User: An isoleucine on one of the target's loops is ringed by side chains from both chains of my antibody Fv. The target is a membrane carboxypeptidase (penicillin-binding protein) from Klebsiella pneumoniae, possibly just one domain of it.

Target: MVSHHYGTQTVNRGAVLPGMLVKHRESTWTASANKRGRLYLHRGIERTYTTDLLVEVFLNGRGDALNVRKS

Starting Fv: VH: EVQLVESGGGLVQPGGSLRLSCAASGFTLNDYSIHWVRQAPGKGLEWVASIEPDVGLISYADSVKGRFTISADTSKNTAYLQMNSLRAEDTAVYYCARTNYYEYSPGTWLGYIVYWGQGTLVTVSS VL: DIQMTQSPSSLSASVGDRVTITCRASQSIGNYLAWYQQKPGKAPKLLIYSASNLQSGVPSRFSGSRSGTDFTLTISSLQPEDFATYYCQQGYYYSDVWTFGQGTKVEIK

How does the Fv engage this site?

Model: All structures and binding changes here come from computation, not measurement. Numbering is sequential along each chain; binder residues carry HC or LC, and unprefixed residues are the target's. Your isoleucine is I45. CDR-H3 runs alongside I45 to Y49, hydrogen-bonding to their backbone, while HC E52 forms a salt bridge with R47. Each round edits the parent, the best design so far.

User: Round 1 edits CDR-L3: G to L at LC position 91 and Y to I at 93. The glycine grazes I45, and the tyrosine brushes M1, R43 and G44. What happens?

Model: The pair is predicted to boost binding greatly and is carried forward. LC L91 packs against I45 and LC I93 against E46, though the contact of HC L57 with H42 and the hydrogen bond from LC Y32 to E46 disappear. Closer nonpolar packing probably helps, but neither edit is tested alone.

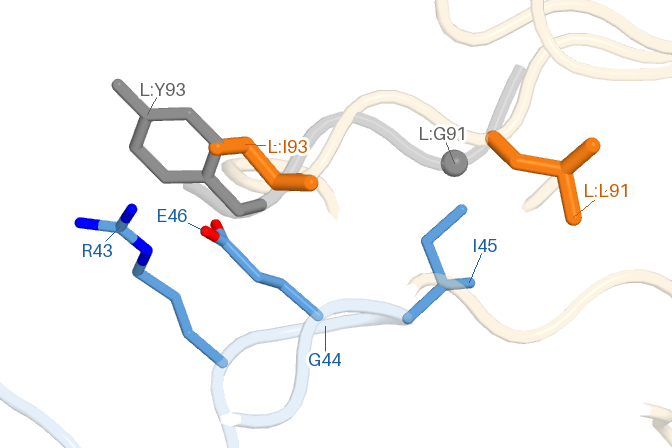
LC G91L and Y93I beside target R43 through E46, with old side chains gray, new ones orange and target residues blue. Each close-up shows one of several predicted models, with close polar atoms joined by dashes; the text counts only contacts that most of the models share.

User: Round 2 changes CDR-H3, G to N at HC position 107, L to S at 110 and G to Q at 111, plus W to Q at LC position 98. HC G107 and HC G111 make backbone hydrogen bonds with T48 and I45, HC L110 contacts I45 and E46, and LC W98 skims G44 and I45.

Model: This is a better predicted binder and becomes the parent. Both backbone bonds persist, HC N107 packs against and hydrogen-bonds to Y49, HC S110 touches I45, and LC Q98 grazes it. The pose shifts: HC D54 gains a salt bridge with K35, while R47 loses HC S33 and HC Y101 but packs against HC E52. The new polar pairings may explain the gain, which belongs to all four edits together.

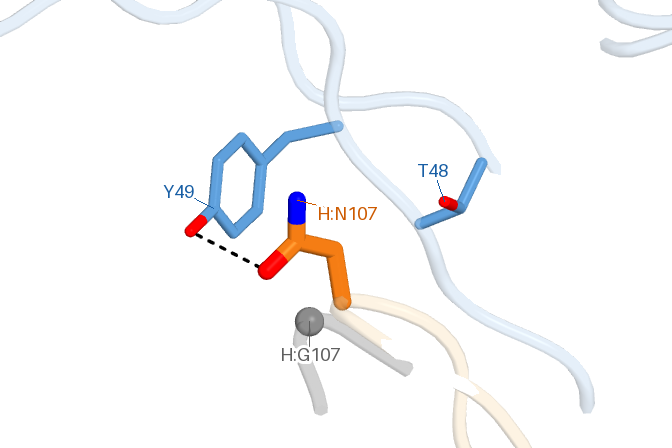
HC G107N beside target T48 and Y49.

User: Round 3 is L to M at LC position 91, where leucine rests on I45.

Model: Predicted binding diminishes, so leucine stays. Methionine also reaches I45, leaving the contacts uninformative; perhaps a branched, less flexible side chain fits more snugly.

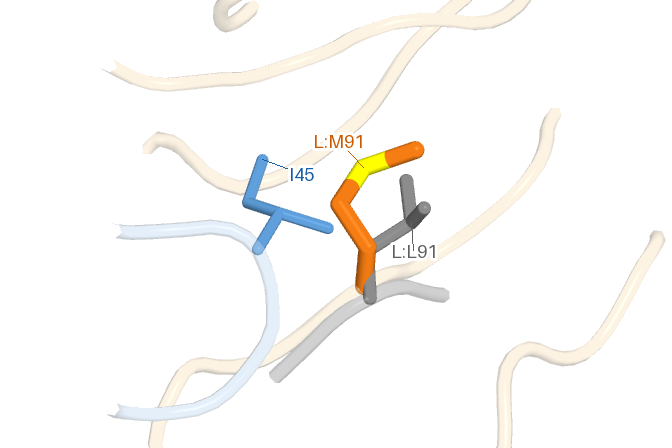
LC L91M beside target I45.

User: Round 4 tries S to Y at HC position 110. Serine touches only I45.

Model: The variant is a poorer predicted binder and is dropped. Tyrosine contacts both I45 and E46, but its rigid ring may be awkward to accommodate.

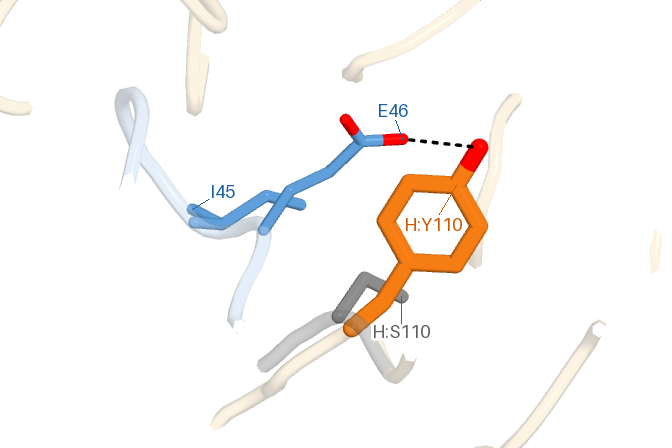
HC S110Y beside target I45 and E46.

User: And round 5, S to M at HC position 110, replacing that same serine on I45?

Model: Predicted binding is about unchanged, and the parent stands. Methionine adds packing on E46, while HC Y104 loses its hydrogen bond to that residue, so the effects may cancel.

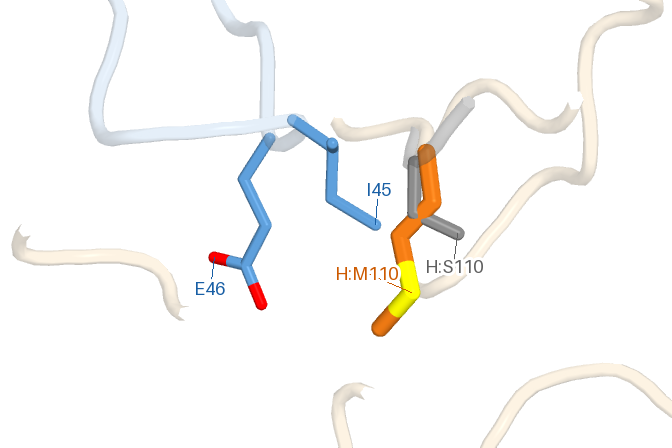
HC S110M beside target I45 and E46.

User: Round 6 pairs P to I at HC position 106 with S to V at LC position 95. The old residues lightly touch R25 and G44, respectively.

Model: Together they are predicted to diminish binding sharply, and no reliable complex emerges. Such slight contacts explain little; the old residues may instead help shape their loops.

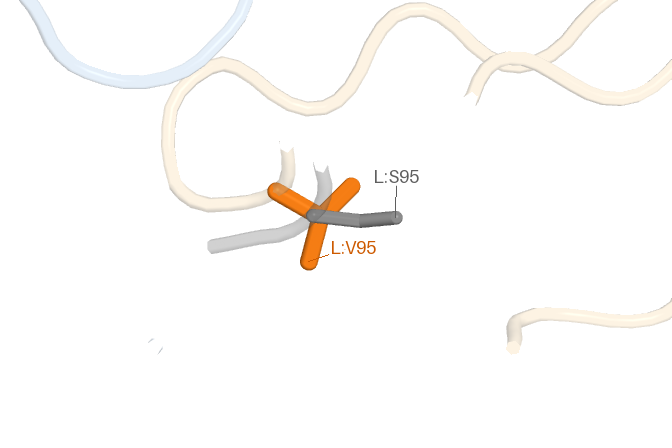
LC S95V overlaid on the parent's pose.

User: Round 7 makes W to Y at HC position 109, S to D at 110, Y to P at 112, and I to L at LC position 93. HC W109 lies across R47 to Y49, backbone-bonded to R47. HC S110 and HC Y112 touch I45. LC I93 now contacts R43 and E46 and backbone-bonds to G44.

Model: It is a far poorer predicted binder, with no dependable pose. A smaller ring, a negative charge near E46 and a backbone-constraining proline are all plausible causes.

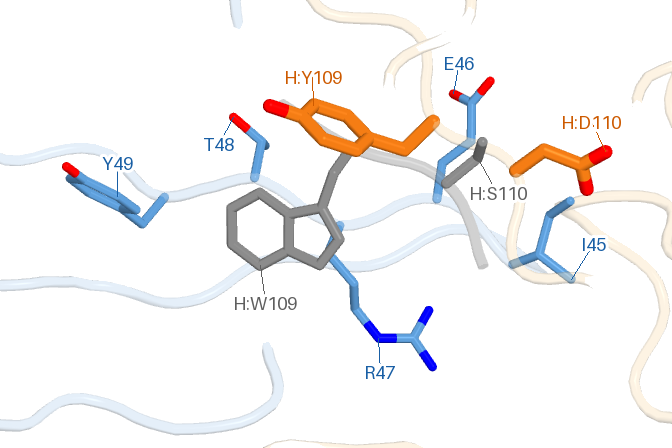
HC W109Y and S110D overlaid on the parent's pose, beside target I45 through Y49.

User: Round 8 is in CDR-H2: E to V at HC position 52 and L to W at 57. Glutamate pairs with R47; leucine currently contacts S32 and H42.

Model: Predicted binding diminishes steeply, and the Fv's placement becomes uncertain. Valine cannot form the salt bridge, and tryptophan may crowd the strands; either could be responsible.

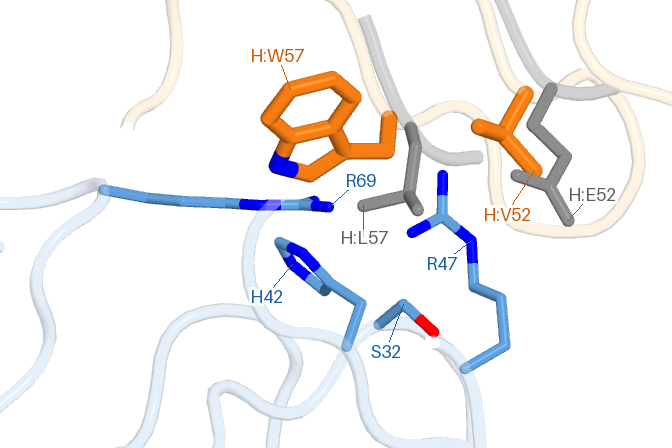
HC E52V and L57W overlaid on the parent's pose, beside target S32, H42, R47 and R69.

User: Round 9 is N to Y at HC position 107. Asparagine hydrogen-bonds to T48 and Y49 and packs on the latter.

Model: This edit alone is predicted to diminish binding greatly. The backbone bond to T48 and packing on Y49 survive, but the hydrogen bond to Y49 goes, as does that between HC Y104 and E46. A compact amide seems to suit this spot better than a ring.

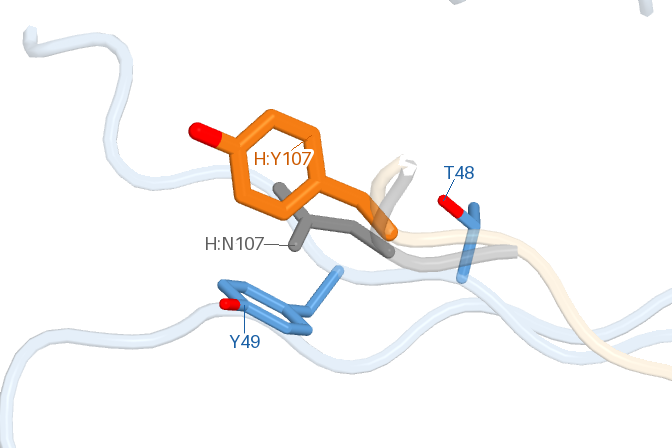
HC N107Y beside target T48 and Y49.

User: Round 10 combines N to G at HC position 107, the Y49 partner, with Q to E at 111, whose backbone bonds to I45.

Model: The result is a much poorer predicted binder. Glycine retains only the T48 bond. Glutamate keeps the I45 bond and adds packing and a salt bridge with R47. Losing Y49 may matter, as may the added charge.

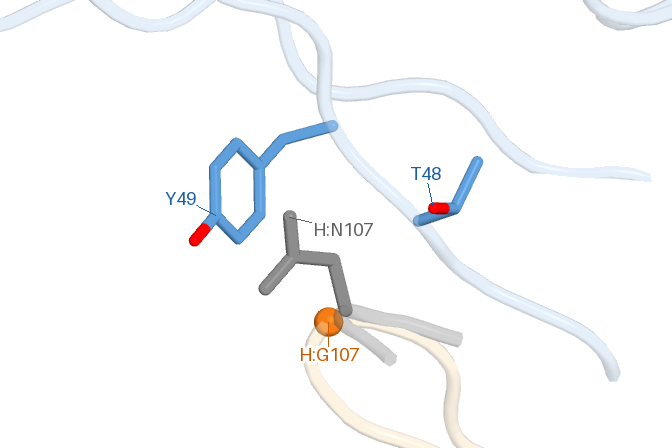
HC N107G beside target T48 and Y49.

User: Round 11 has Y to P at HC position 104, N to T at 107, Y to L at LC position 32 in CDR-L1, and I to Y at LC position 93. Both tyrosines currently hydrogen-bond to E46, and LC Y32 also contacts I45. The asparagine engages T48 and Y49, the isoleucine R43, G44 and E46.

Model: The set is predicted to diminish binding severely and gives no trustworthy pose. Removing both hydroxyl partners of E46 could be costly, though four edits obscure the cause.

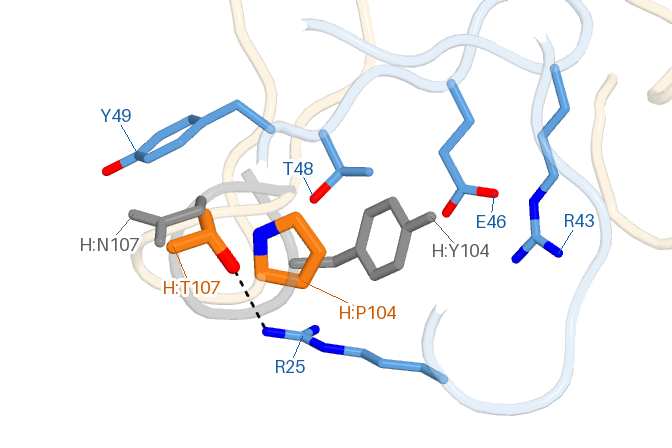
HC Y104P and N107T beside target R25, R43, E46, T48 and Y49.

User: Round 12 is D to P at HC position 54 and Y to E at 104. Aspartate forms salt bridges with K35 and R36, and tyrosine bonds to E46.

Model: That makes a far poorer predicted binder. The pose moves, neither new residue keeps a stable target contact, and HC V55 leaves A33. Proline cannot pair with the basic residues, and glutamate may repel E46.

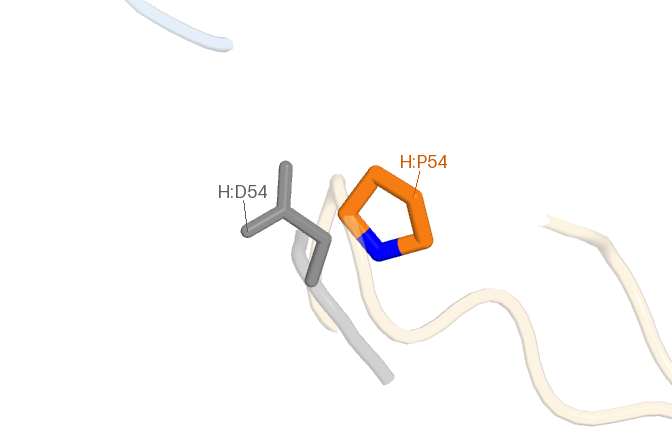
HC D54P, with the parent overlaid on the new pose.

User: Round 13 makes T to I at HC position 108, W to M at 109, Q to Y at 111, and I to S at LC position 93. In order, the old residues engage T48, R47 to Y49, the I45 backbone, and R43, G44 and E46.

Model: Predicted binding diminishes drastically, without a credible pose. Losing threonine's hydrogen-bonding hydroxyl and tryptophan's broad face may loosen CDR-H3, but no edit can be singled out.

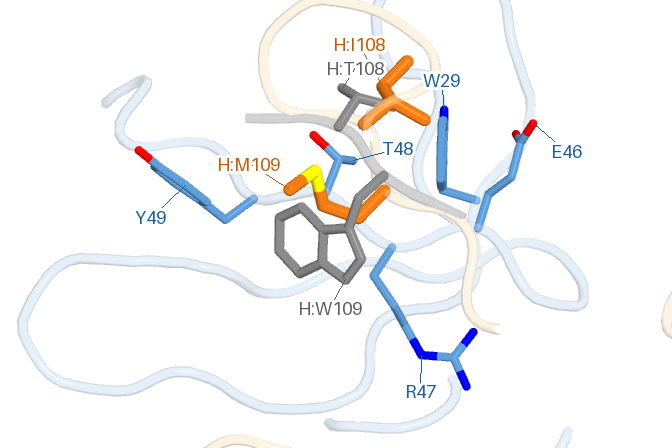
HC T108I and W109M beside target W29 and E46 through Y49.

User: Round 14 takes Q to E at HC position 111 alone. Glutamine's contact is its backbone bond to I45.

Model: Even alone, it is predicted to diminish binding greatly. Glutamate keeps that bond and forms a salt bridge with R47, but HC E52 stops packing on R47, and HC D54 loses its backbone bond to K35 and its bridge to R36. A second acid may compete for R47 and displace CDR-H2. Round 10 therefore cannot be blamed on glycine alone.

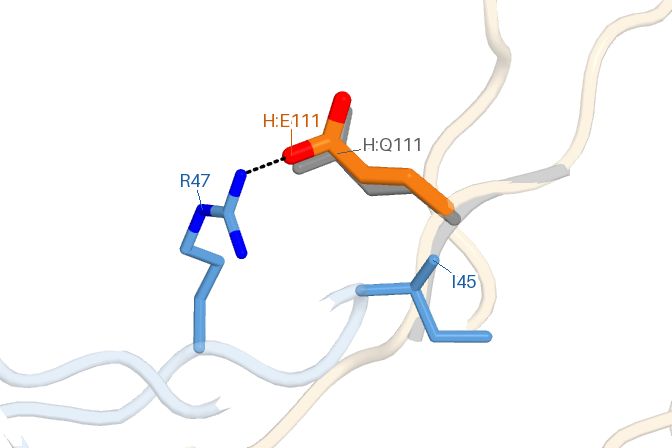
HC Q111E beside target I45 and R47.

User: Round 15 is G to Y at HC position 56, which skims R69, and L to K at LC position 91, which packs on I45.

Model: This is a much poorer predicted binder, with no convincing placement. A charge against nonpolar I45 is probably unfavorable, and CDR-H2 may need glycine's flexibility.

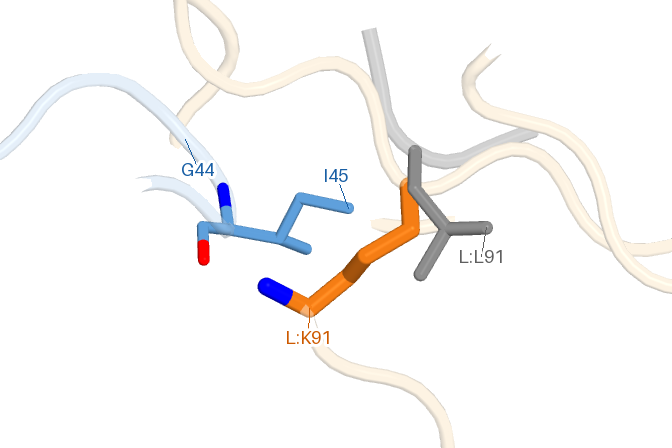
LC L91K overlaid on the parent's pose, beside target G44 and I45.

User: Round 16 is V to S at HC position 55 and I to L at LC position 93. Valine covers S32, A33 and Y40; isoleucine engages R43, G44 and E46.

Model: The pair is predicted to diminish binding strongly. Leucine preserves isoleucine's contacts, whereas serine trades valine's packing for a backbone bond to R69. HC E52 and HC D54 lose the same contacts as in round 14. That points toward the serine without isolating it.

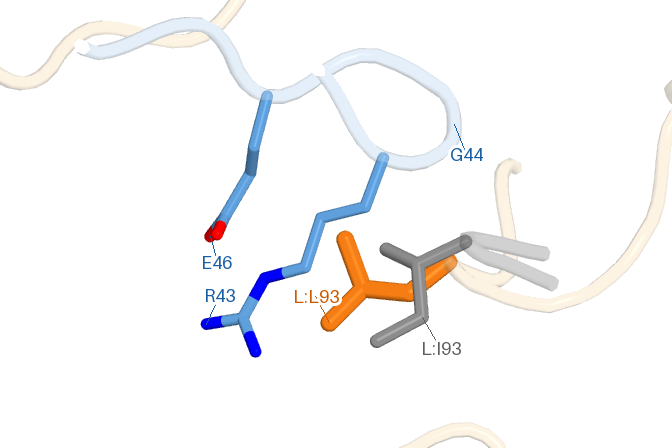
LC I93L beside target R43, G44 and E46.

User: Round 17 is T to V at HC position 99, at the base of CDR-H3, with no lasting target contact.

Model: The edit is predicted to boost binding, giving a new parent. Valine makes no stable target contact either, but HC Q111 now packs on R47. Replacing a hydroxyl with a methyl may settle the loop from within.

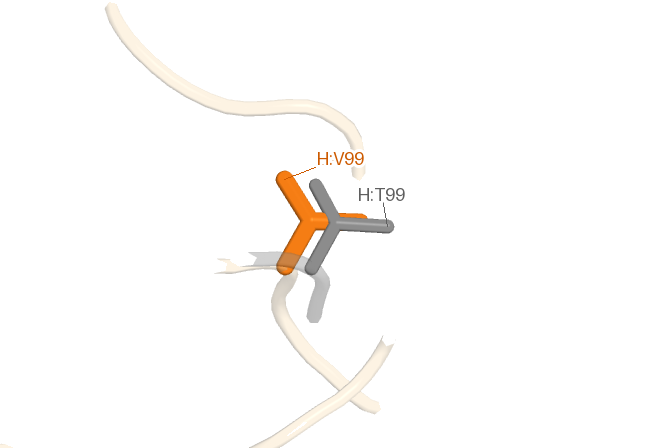
Close-up of HC T99V.

User: Round 18 is I to T at HC position 58, which has no regular target contact, and Y to L at 104, which packs against and bonds to E46.

Model: It is a poorer predicted binder and is set aside. Threonine stays clear of the target; leucine packs on E46 without the hydrogen bond. HC N107 gains a backbone bond with Y49 and HC Q111 packs on I45, but CDR-H2 loses contacts with K35, R36 and Y40. The lost interactions apparently outweigh the new ones.

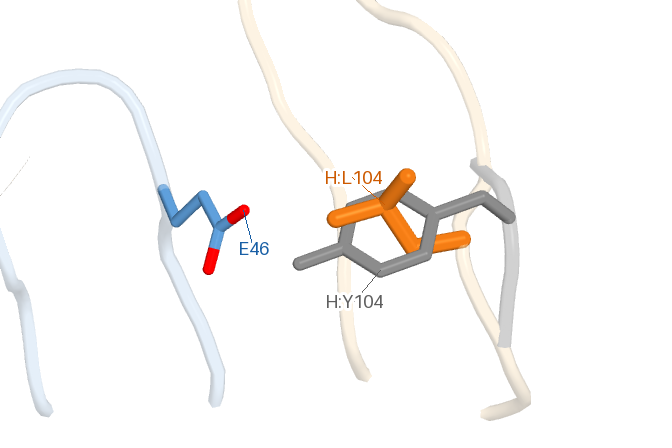
HC Y104L beside target E46.

User: Which design comes out best?

Model: The round 17 design, a far better predicted binder than the start, with a confidently modelled interface. It carries LC G91L, Y93I and W98Q, and HC T99V, G107N, L110S and G111Q.

Best design: VH: EVQLVESGGGLVQPGGSLRLSCAASGFTLNDYSIHWVRQAPGKGLEWVASIEPDVGLISYADSVKGRFTISADTSKNTAYLQMNSLRAEDTAVYYCARVNYYEYSPNTWSQYIVYWGQGTLVTVSS VL: DIQMTQSPSSLSASVGDRVTITCRASQSIGNYLAWYQQKPGKAPKLLIYSASNLQSGVPSRFSGSRSGTDFTLTISSLQPEDFATYYCQQLYIYSDVQTFGQGTKVEIK

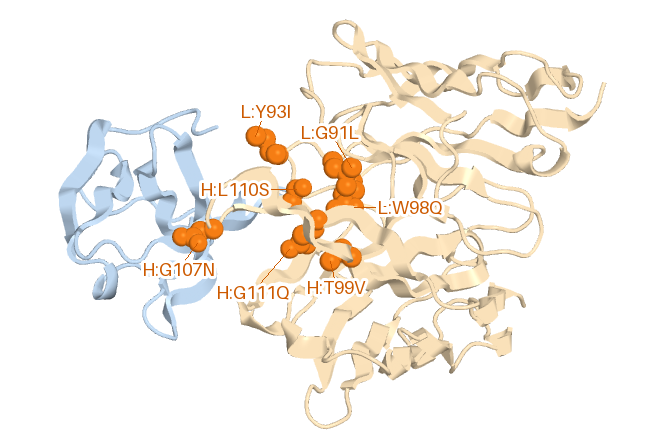
The whole final complex, target pale blue and binder pale orange, with side chains that differ from the start as orange spheres.

User: What does this target want from a binder?

Model: The predictions favor nonpolar packing around I45 from LC L91, LC Y32 and HC Y112, with LC I93 against R43 and E46. E46 takes hydrogen bonds from the tyrosines at HC 104 and LC 32. CDR-H3 follows the target's backbone, with broad HC W109 across R47 to Y49, small polar HC T108 and HC N107 at T48 and Y49, and HC V99 at its base. CDR-H2 supplies acids, HC E52 for R47 and HC D54 for K35 and R36, plus aliphatic HC V55 and HC L57 against the strands. Many of these positions change only in groups, so their individual importance is inferred.

HC 110 accepts serine or methionine. The predictions disfavor tyrosine at HC 107 or 110, methionine at LC 91, and glutamate at HC 111, whose extra salt bridge comes at the expense of established contacts.